User: The target is a fluoroacetyl-CoA-specific thioesterase-like domain-containing protein from Thermotogota, and the design is a 70-residue minibinder.

Target sequence: MKLEELNGRSFSALLETEDPELLWKERPDIEGLNLLSTSGIQKLLLIASREILSPFESESEVFVVTFIQLEHKDVALVKRYVNLEFTTTVNGRNVIFEGTVEQGHSVVAEFKLIRRKISLESIGRKLSEKA

Starting binder: TRAELSNEELFAILKERVEALAREKGWKVLSISARARDYDFGVASMSGVYELPDGSTSPPIRQELDLAEN

Here is the predicted structure of the unmutated complex.
């Protein structure tokens, strides 16, 4: 399958939330609420988007996140499934993921995320510039 | 057809396929790396990462269900 075949396609993904790093725990009194953090939602989006694109990666090329927009709309519980509903749009080296994060019948978040195909050589060059 | 199943039901079937492969080969399931339903191609998928008998880690190995089947 070619990358361009992802253009306009619709997906759902079901993600477990067992990783303790997903927990909202900015304070000890908050930890007992067992709520999925905003940064946890971002991590789930990175996981799901990478998996859609992993068949198109090579030894020398990867898809890095260049944009993420997240509207955190409602609470969600950790240790419960989270469902993502999204579409992909392909524009050259950019793949745009747009959709919702859901739990049960609740829309937990709305998102837009862009991954760009880049070479590992160009990443190395950019890192050298920061040294 | 399988298209009528919930995501939980679909991915339970796929998870059993991941685990069944491990039992068949004598591998250990280390993790499940993806679960996706592609509405346009009518396919659901799940990938397992395994510990092989020599202690090495497999690449993700993909299991698929054609949603048009019963």
């Amino acid at each position: 399958m070619k990358l361009e075949e992802l253009n306009g396609r619709s997906f759902s993904a079901l993600l477990e939330t067992e990783d303790p790093e997903l927990l909202w725990k900015e304070r000890p009194d908050i930890e007992g609420l067992n709520l999925l953090s905003t940064s946890g939602i971002q991590k789930l989006l990175l996981i799901a988007s990478r998996e859609i694109l992993s068949p198109f990666e090579s030894e020398s090329e990867v898809f890095v996140v260049t944009f993420i927009q997240l509207e955190h709309k409602d609470v969600a519980l950790v240790k419960r499934y989270v469902n993502l509903e999204f579409t992909t749009t392909v524009n050259g080296r950019n793949v745009i993921f747009e959709g919702t994060v859901e739990q049960g019948h609740s829309v937990v978040a709305e998102f837009k995320l862009i991954r760009r195909k880049i070479s590992l050589e160009s990443i190395g060059r950019k890192l050298s510039e920061k040294a | 057809t399988r298209a009528e199943l919930s995501n939980e039901e679909l991915f339970a079937i796929l998870k059993e396929r991941v685990e069944a492969l491990a039992r068949e080969k004598g591998w250990k399931v280390l993790s499940i790396s993806a679960r996706a339903r592609d509405y346009d191609f009518g396919v659901a998928s799940m990938s397992g990462v395994y510990e092989l008998p020599d202690g090495s880690t497999s690449p993700p190995i993909r299991q698929e269900l054609d949603l048009a089947e019963n």

How does the binder sit?

Reply: Its second strand and the following loop run along a target strand, with binder R37 and Y39 pairing backbone to backbone with target S12 and S10. Binder D38, D40 and F41 gather around target R9, while the first helix rests on target L14 and Y81. All structures and outcomes here are computed, and none is confirmed by experiment.

User: Could A34E with D40F weaken the interaction with the target?

Reply: Yes, the pair is predicted to weaken it. Originally, binder A34 rests against target E51, and binder D40 touches target R9 and hydrogen-bonds to the backbone of target S10. The mutant has no reliable placement, and neither swap can be blamed alone. The starting design remains the current lead.

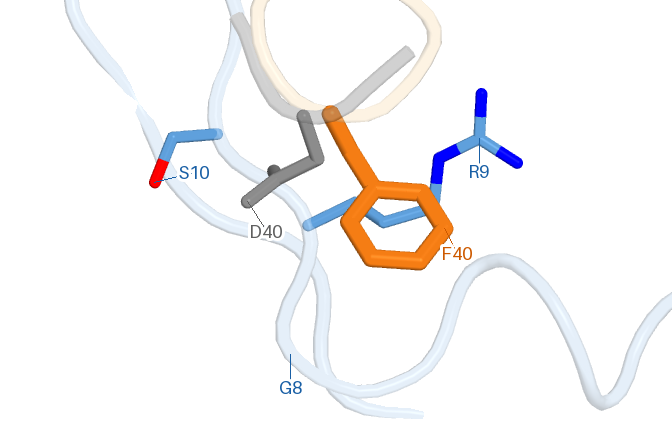
Binder D40F is laid onto the earlier pose near target G8, R9 and S10, with the old side chain gray, the new one orange and target residues blue. The close-ups each come from a single predicted structure, whose polar contacts are dashed; a bond that most other predictions lack is treated as absent in the text.

User: Does F11R in the binder impair binding?

Reply: Yes, predicted binding is impaired, so the swap is dropped. Binder F11, on the first helix, lies against target L14, and with arginine the binder's position becomes uncertain. A flexible, charged side chain may cover that leucine less well than a ring.

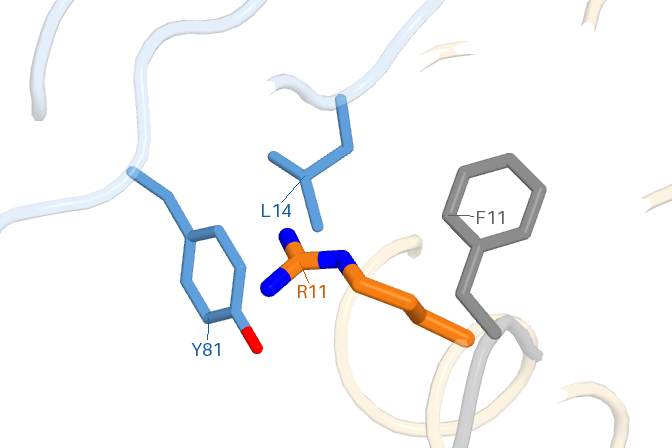
Binder F11R is overlaid on the earlier pose beside target L14 and Y81.

User: Would N7T likely compromise the binder's hold?

Reply: Yes, the modelled hold loosens, and asparagine stays. From the first helix, binder N7 hydrogen-bonds to target S12 and N83. Threonine may be too short to bridge them, though the mutant yields no dependable arrangement to inspect.

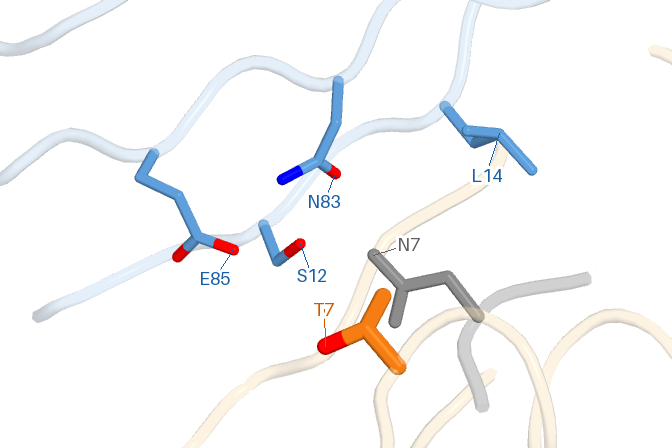
Binder N7T appears with target S12, L14, N83 and E85.

User: What is your verdict on binder F11I with Y39R: a help, a hindrance or neither?

Reply: A predicted hindrance, so neither is kept. Binder F11 covers target L14, while binder Y39 lies across target S10, F11, S12 and E85, hydrogen-bonding to S12 and E85. The mutant cannot be placed with confidence. Losing aromatic packing is a plausible cause, but the swaps' effects cannot be separated.

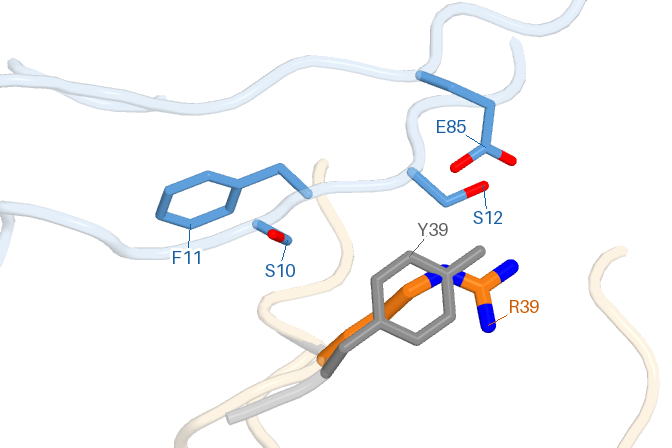
Binder Y39R is shown beside target S10, F11, S12 and E85.

User: Could D40Q weaken the interaction?

Reply: Yes, it is expected to, and the current lead stands. Binder D40 sits in a loop against target R9 and bonds to the backbone of target S10. Glutamine leaves the docking unresolved, perhaps because it is longer, uncharged or both.

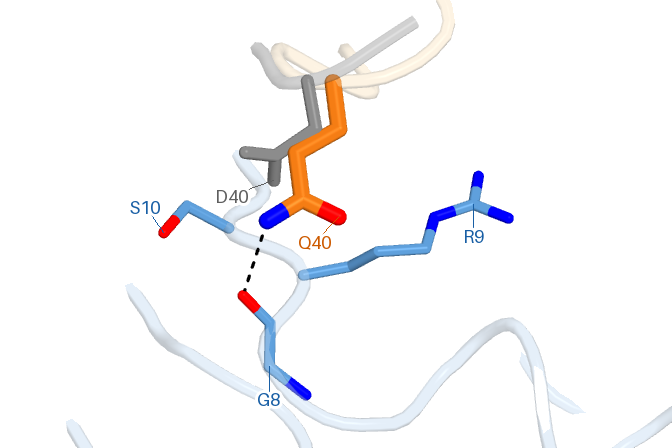
Binder D40Q is drawn with target G8, R9 and S10.

User: Does D40E impair binding?

Reply: Yes, computed binding suffers, and this swap is discarded too. Glutamate preserves the negative charge that aspartate offers target R9, yet no trustworthy pose emerges. Charge alone seems insufficient, and this loop position may dislike longer side chains.

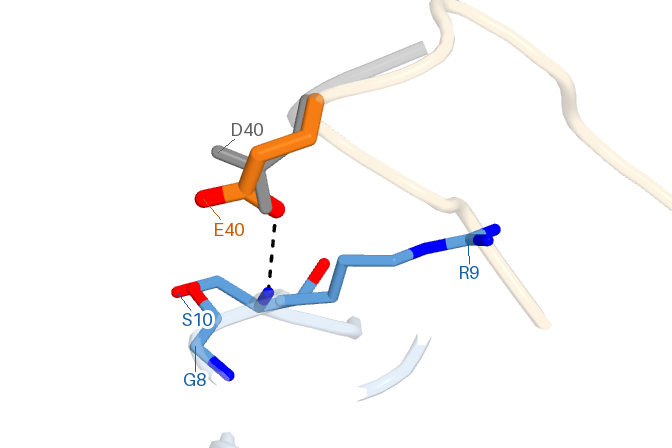
Binder D40E appears beside target G8, R9 and S10.

User: Would F41R likely compromise the hold?

Reply: Unlikely; the hold is predicted to tighten, and this mutant becomes the current lead. Both side chains at this binder loop position lean on target R9, and arginine brings like charges together, so the local contact does not explain the gain.

Changes elsewhere may: binder D40 forms a salt bridge with target R9, binder R35 pairs its backbone with target L14, and the backbone of binder A34 bonds to target E51. Binder E8 meanwhile slips off target Y81.

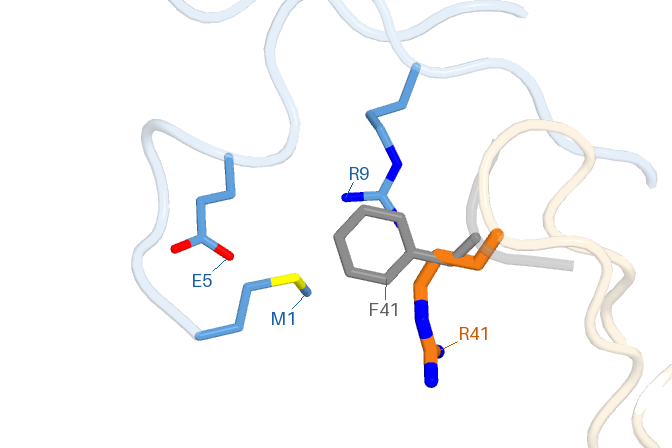
Binder F41R is shown with target M1, E5 and R9.

User: Is E8R with F11H a help, a hindrance or neither?

Reply: A large help in the prediction, and both join the current lead. On the first helix, binder R8 settles against target Y81, which E8 only grazes. Binder H11 keeps the contact with target L14 and also reaches target E16 and Y81.

Binder K15 gains a salt bridge with target E16 and binder S33 a hydrogen bond to target E51, although binder N7 loses its bond to target S12. The helix seems better seated, but neither swap earns the credit alone.

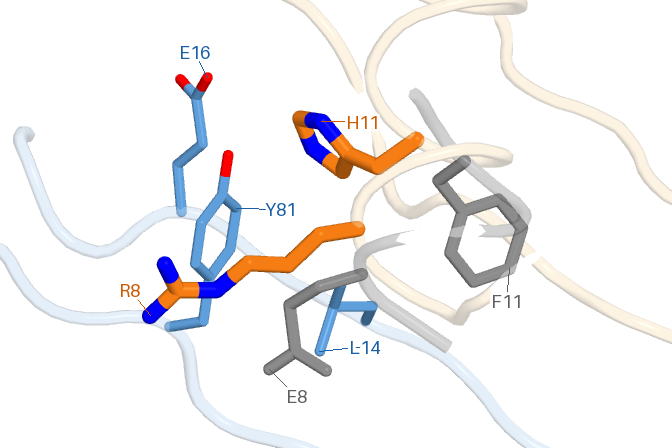
Binder E8R and F11H are drawn with target L14, E16 and Y81.

User: Could R35M weaken the interaction?

Reply: Unlikely; it is expected to strengthen it, and M35 is carried forward. This second-strand binder position gives up a hydrogen bond to target S12 but keeps its backbone pairing and packing with target L14. Binder N7 now bonds to target S12 and N83 and touches L14, while binder Y39 loses its bond to target E85. Flexible, nonpolar methionine may suit the leucine while leaving room for binder N7.

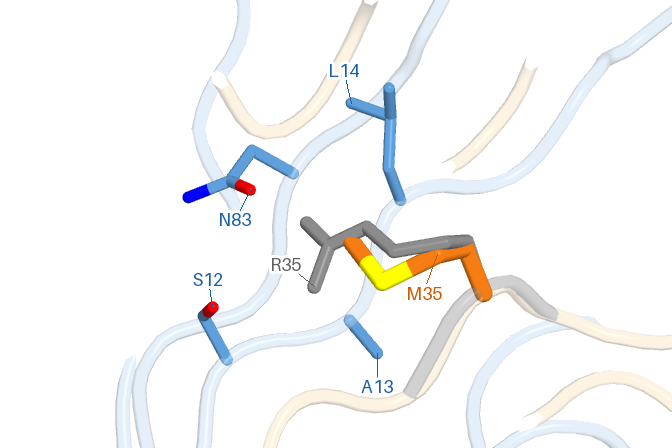
Binder R35M appears with target S12, A13, L14 and N83.

User: Does M46V impair binding?

Reply: Yes, modelled binding is impaired, so methionine stays. On the third strand, the backbone of binder M46 hydrogen-bonds to target E51, whereas V46 hardly meets it. Binder R8 also loses target L14, and binder H11 loses target Y81. Since valine has the same backbone atoms, the side chain probably influences how the strand sits.

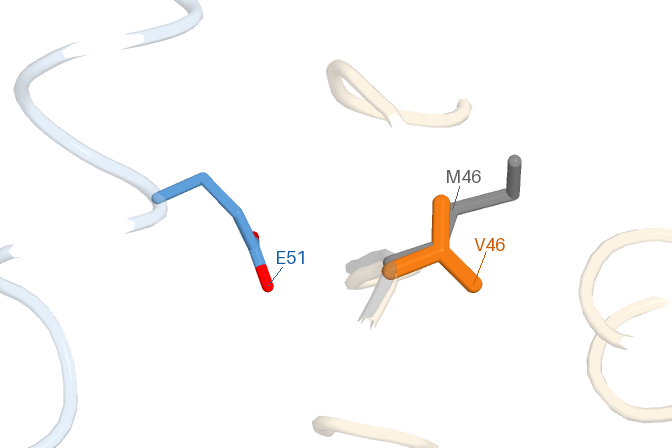
Binder M46V is shown near target E51.

User: Would S47Y likely compromise the hold?

Reply: Yes, severely according to the prediction, and the swap is dropped. Binder S47, also on the third strand, bonds to target E51 through both backbone and side chain. Tyrosine merely rests against E51 and bonds to target S54 instead, while binder A34 and A36 lose their packing with target A48 and E51. The ring may be too bulky for this snug polar site.

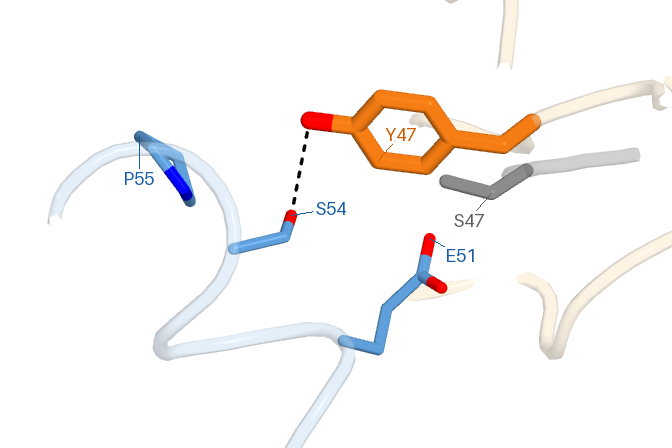
Binder S47Y is drawn beside target E51, S54 and P55.

User: Your verdict on D40A: a help, a hindrance or neither?

Reply: Neither, really; predicted binding is about the same, and the current lead keeps D40. Alanine still touches target R9 but loses the hydrogen bond to target S10, which appears dispensable here. Small size may matter more than charge, although the larger replacements belong to an earlier design.

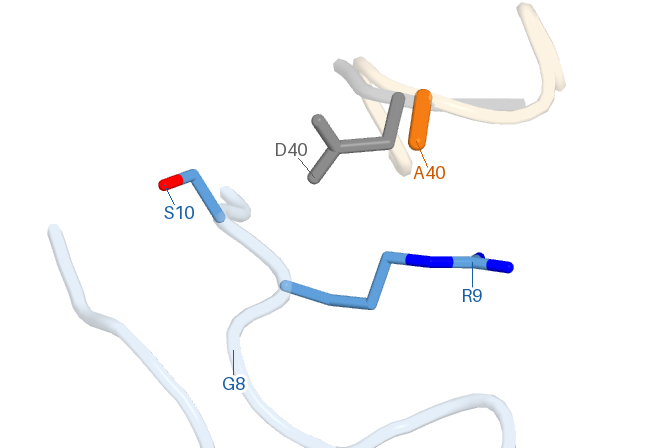
Binder D40A appears with target G8, R9 and S10.

User: Could S33H with A34Y weaken the interaction?

Reply: Yes, the computed interaction is far weaker, and neither is kept. In this binder loop, H33 bonds to target E51 just as serine does. Binder A34 touches target L15 and A48; tyrosine adds target A13, I47 and E51, plus a bond to the A48 backbone.

However, binder R8, I32 and A36 lose their packing with target L14, E16 and E51, respectively. The added bulk may disturb the wider fit, though neither swap is isolated.

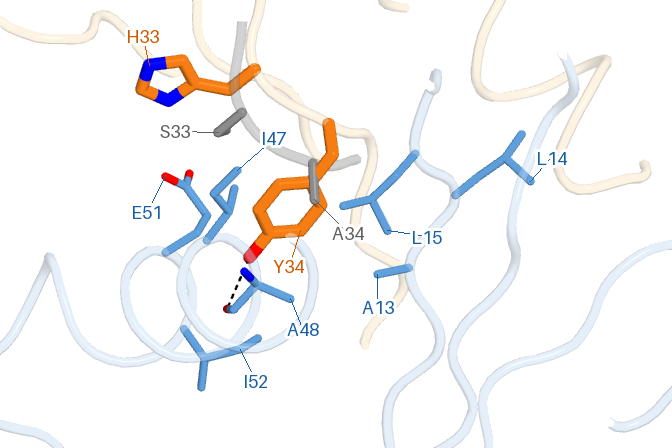
Binder S33H and A34Y are shown among target A13, L14, L15, I47, A48, E51 and I52.

User: Does H11Y impair binding?

Reply: No; predicted binding is left about the same, and the current lead retains histidine. Tyrosine keeps the contacts with target L14, E16 and Y81, adds target L15 and hydrogen-bonds to E16, while binder I32 loses touch with E16. Either polar ring seems to suit this patch.

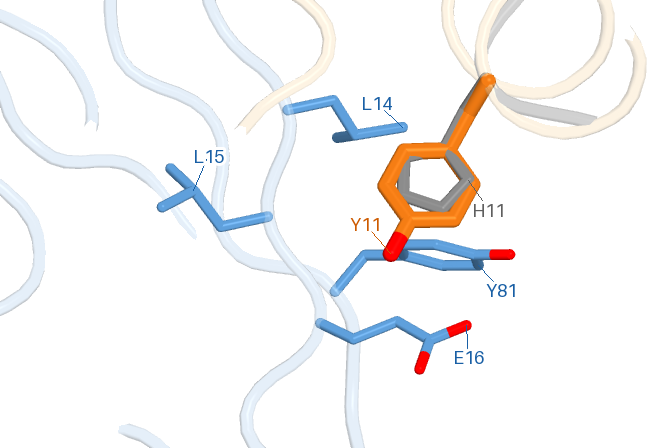
Binder H11Y is drawn with target L14, L15, E16 and Y81.

User: Would M35Y likely compromise the hold?

Reply: Yes, a looser hold is expected, so M35 remains. Tyrosine preserves the backbone pairing and packing with target L14, but binder N7 loses target L14 and N83, and binder I32 loses target E16. The rigid ring may crowd its neighbours.

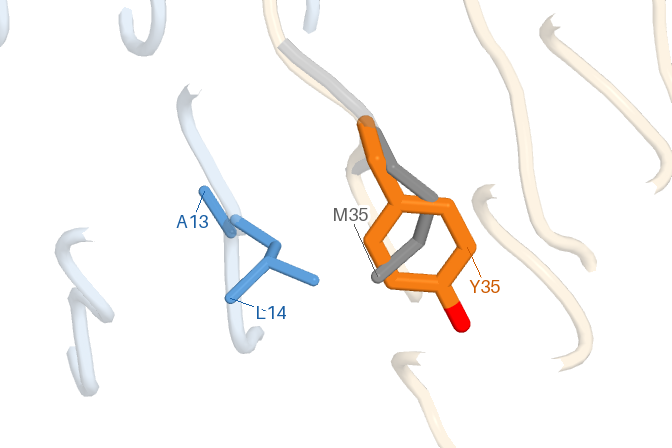
Binder M35Y appears beside target A13 and L14.

User: Would you call M46R a help, a hindrance or neither?

Reply: A hindrance to predicted binding, leaving the current lead unchanged. As with valine, the backbone bond to target E51 disappears and only a glancing contact remains. Binder R62 gains bonds to target S54 and the E51 backbone, but binder K15 loses its salt bridge with target E16 and binder M35 its packing with target L14. The gains apparently fail to compensate.

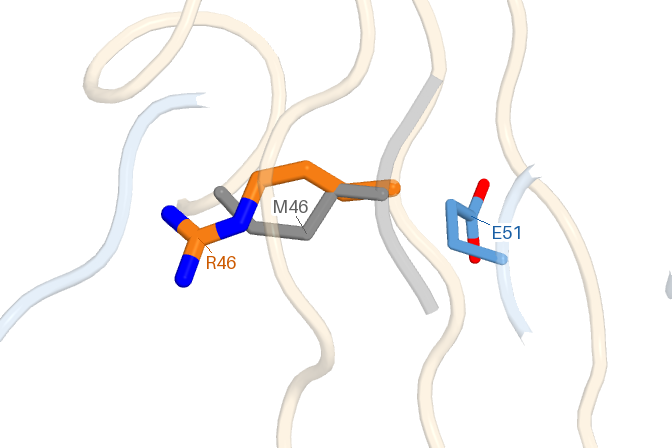
Binder M46R is shown with target E51.

User: Could Y39H weaken the interaction?

Reply: Unlikely; it is predicted to stay similar, and Y39 is retained. Histidine keeps the backbone pairing with target S10, the packing against target S10 and F11, and the hydrogen bond to target S12. It trades packing on S12 for a bond to that residue's backbone, while binder N7 loses target L14 and N83. A smaller polar ring seems adequate in this loop.

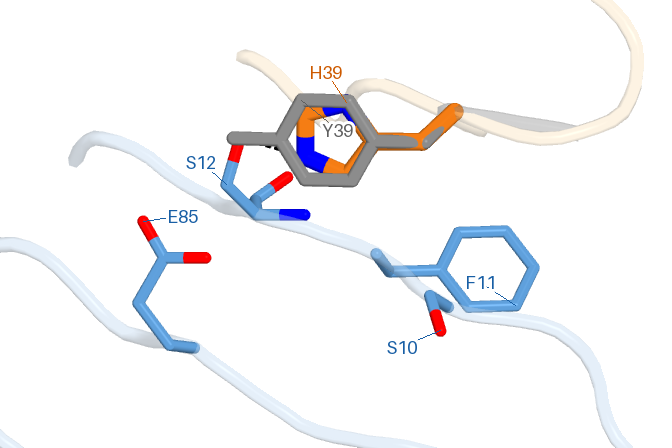
Binder Y39H is drawn beside target S10, F11, S12 and E85.

User: Does R2Y with M46V impair binding?

Reply: Yes, computed binding is impaired, and the pair is dropped. Binder position 2, in a loop, makes no lasting target contact as either residue. Binder V46 again loses the backbone bond to target E51, and binder H11 comes off target Y81. M46V is unfavorable alone, so it could account for the result.

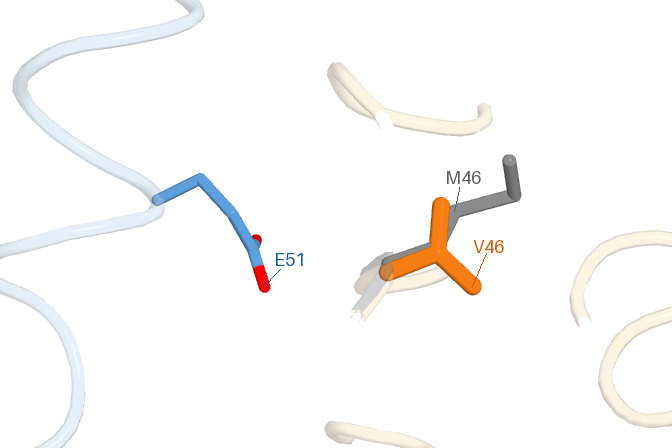
Binder M46V appears next to target E51.

User: Which design comes out best overall?

Reply: The one carrying E8R, F11H, R35M and F41R. It is predicted to bind far better than the start, with a confidently modelled interface.

Final binder: TRAELSNRELHAILKERVEALAREKGWKVLSISAMARDYDRGVASMSGVYELPDGSTSPPIRQELDLAEN

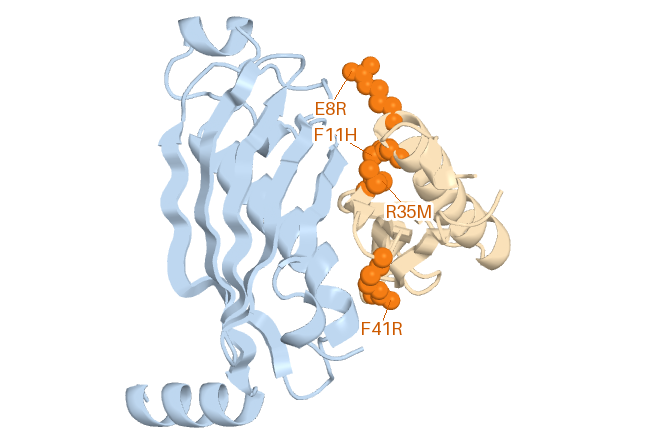
The whole final complex shows the target in pale blue and the binder in pale orange, with side chains that differ from the start as orange spheres.

User: What does this target want from a binder?

Reply: The predictions favor backbone pairing from binder positions 35, 37 and 39 to target L14, S12 and S10. Along that stretch of the binder, they prefer methionine to arginine or tyrosine at 35, accept tyrosine or histidine at 39 and a small residue at 40, and favor arginine at 41, which ends up against target M1.

On the binder's first helix, they favor N7 for hydrogen bonds to target S12 and N83, and R8 together with a polar ring at 11 to cover target L14, E16 and Y81. Around target E51, they favor keeping binder M46 and the small, polar S47, whose backbones bond to it.

They argue against a bulky ring at binder 47, enlarging 33 and 34 together, longer side chains at 40, and valine or arginine at 46. Extra local contacts can accompany weaker predicted binding when contacts elsewhere give way.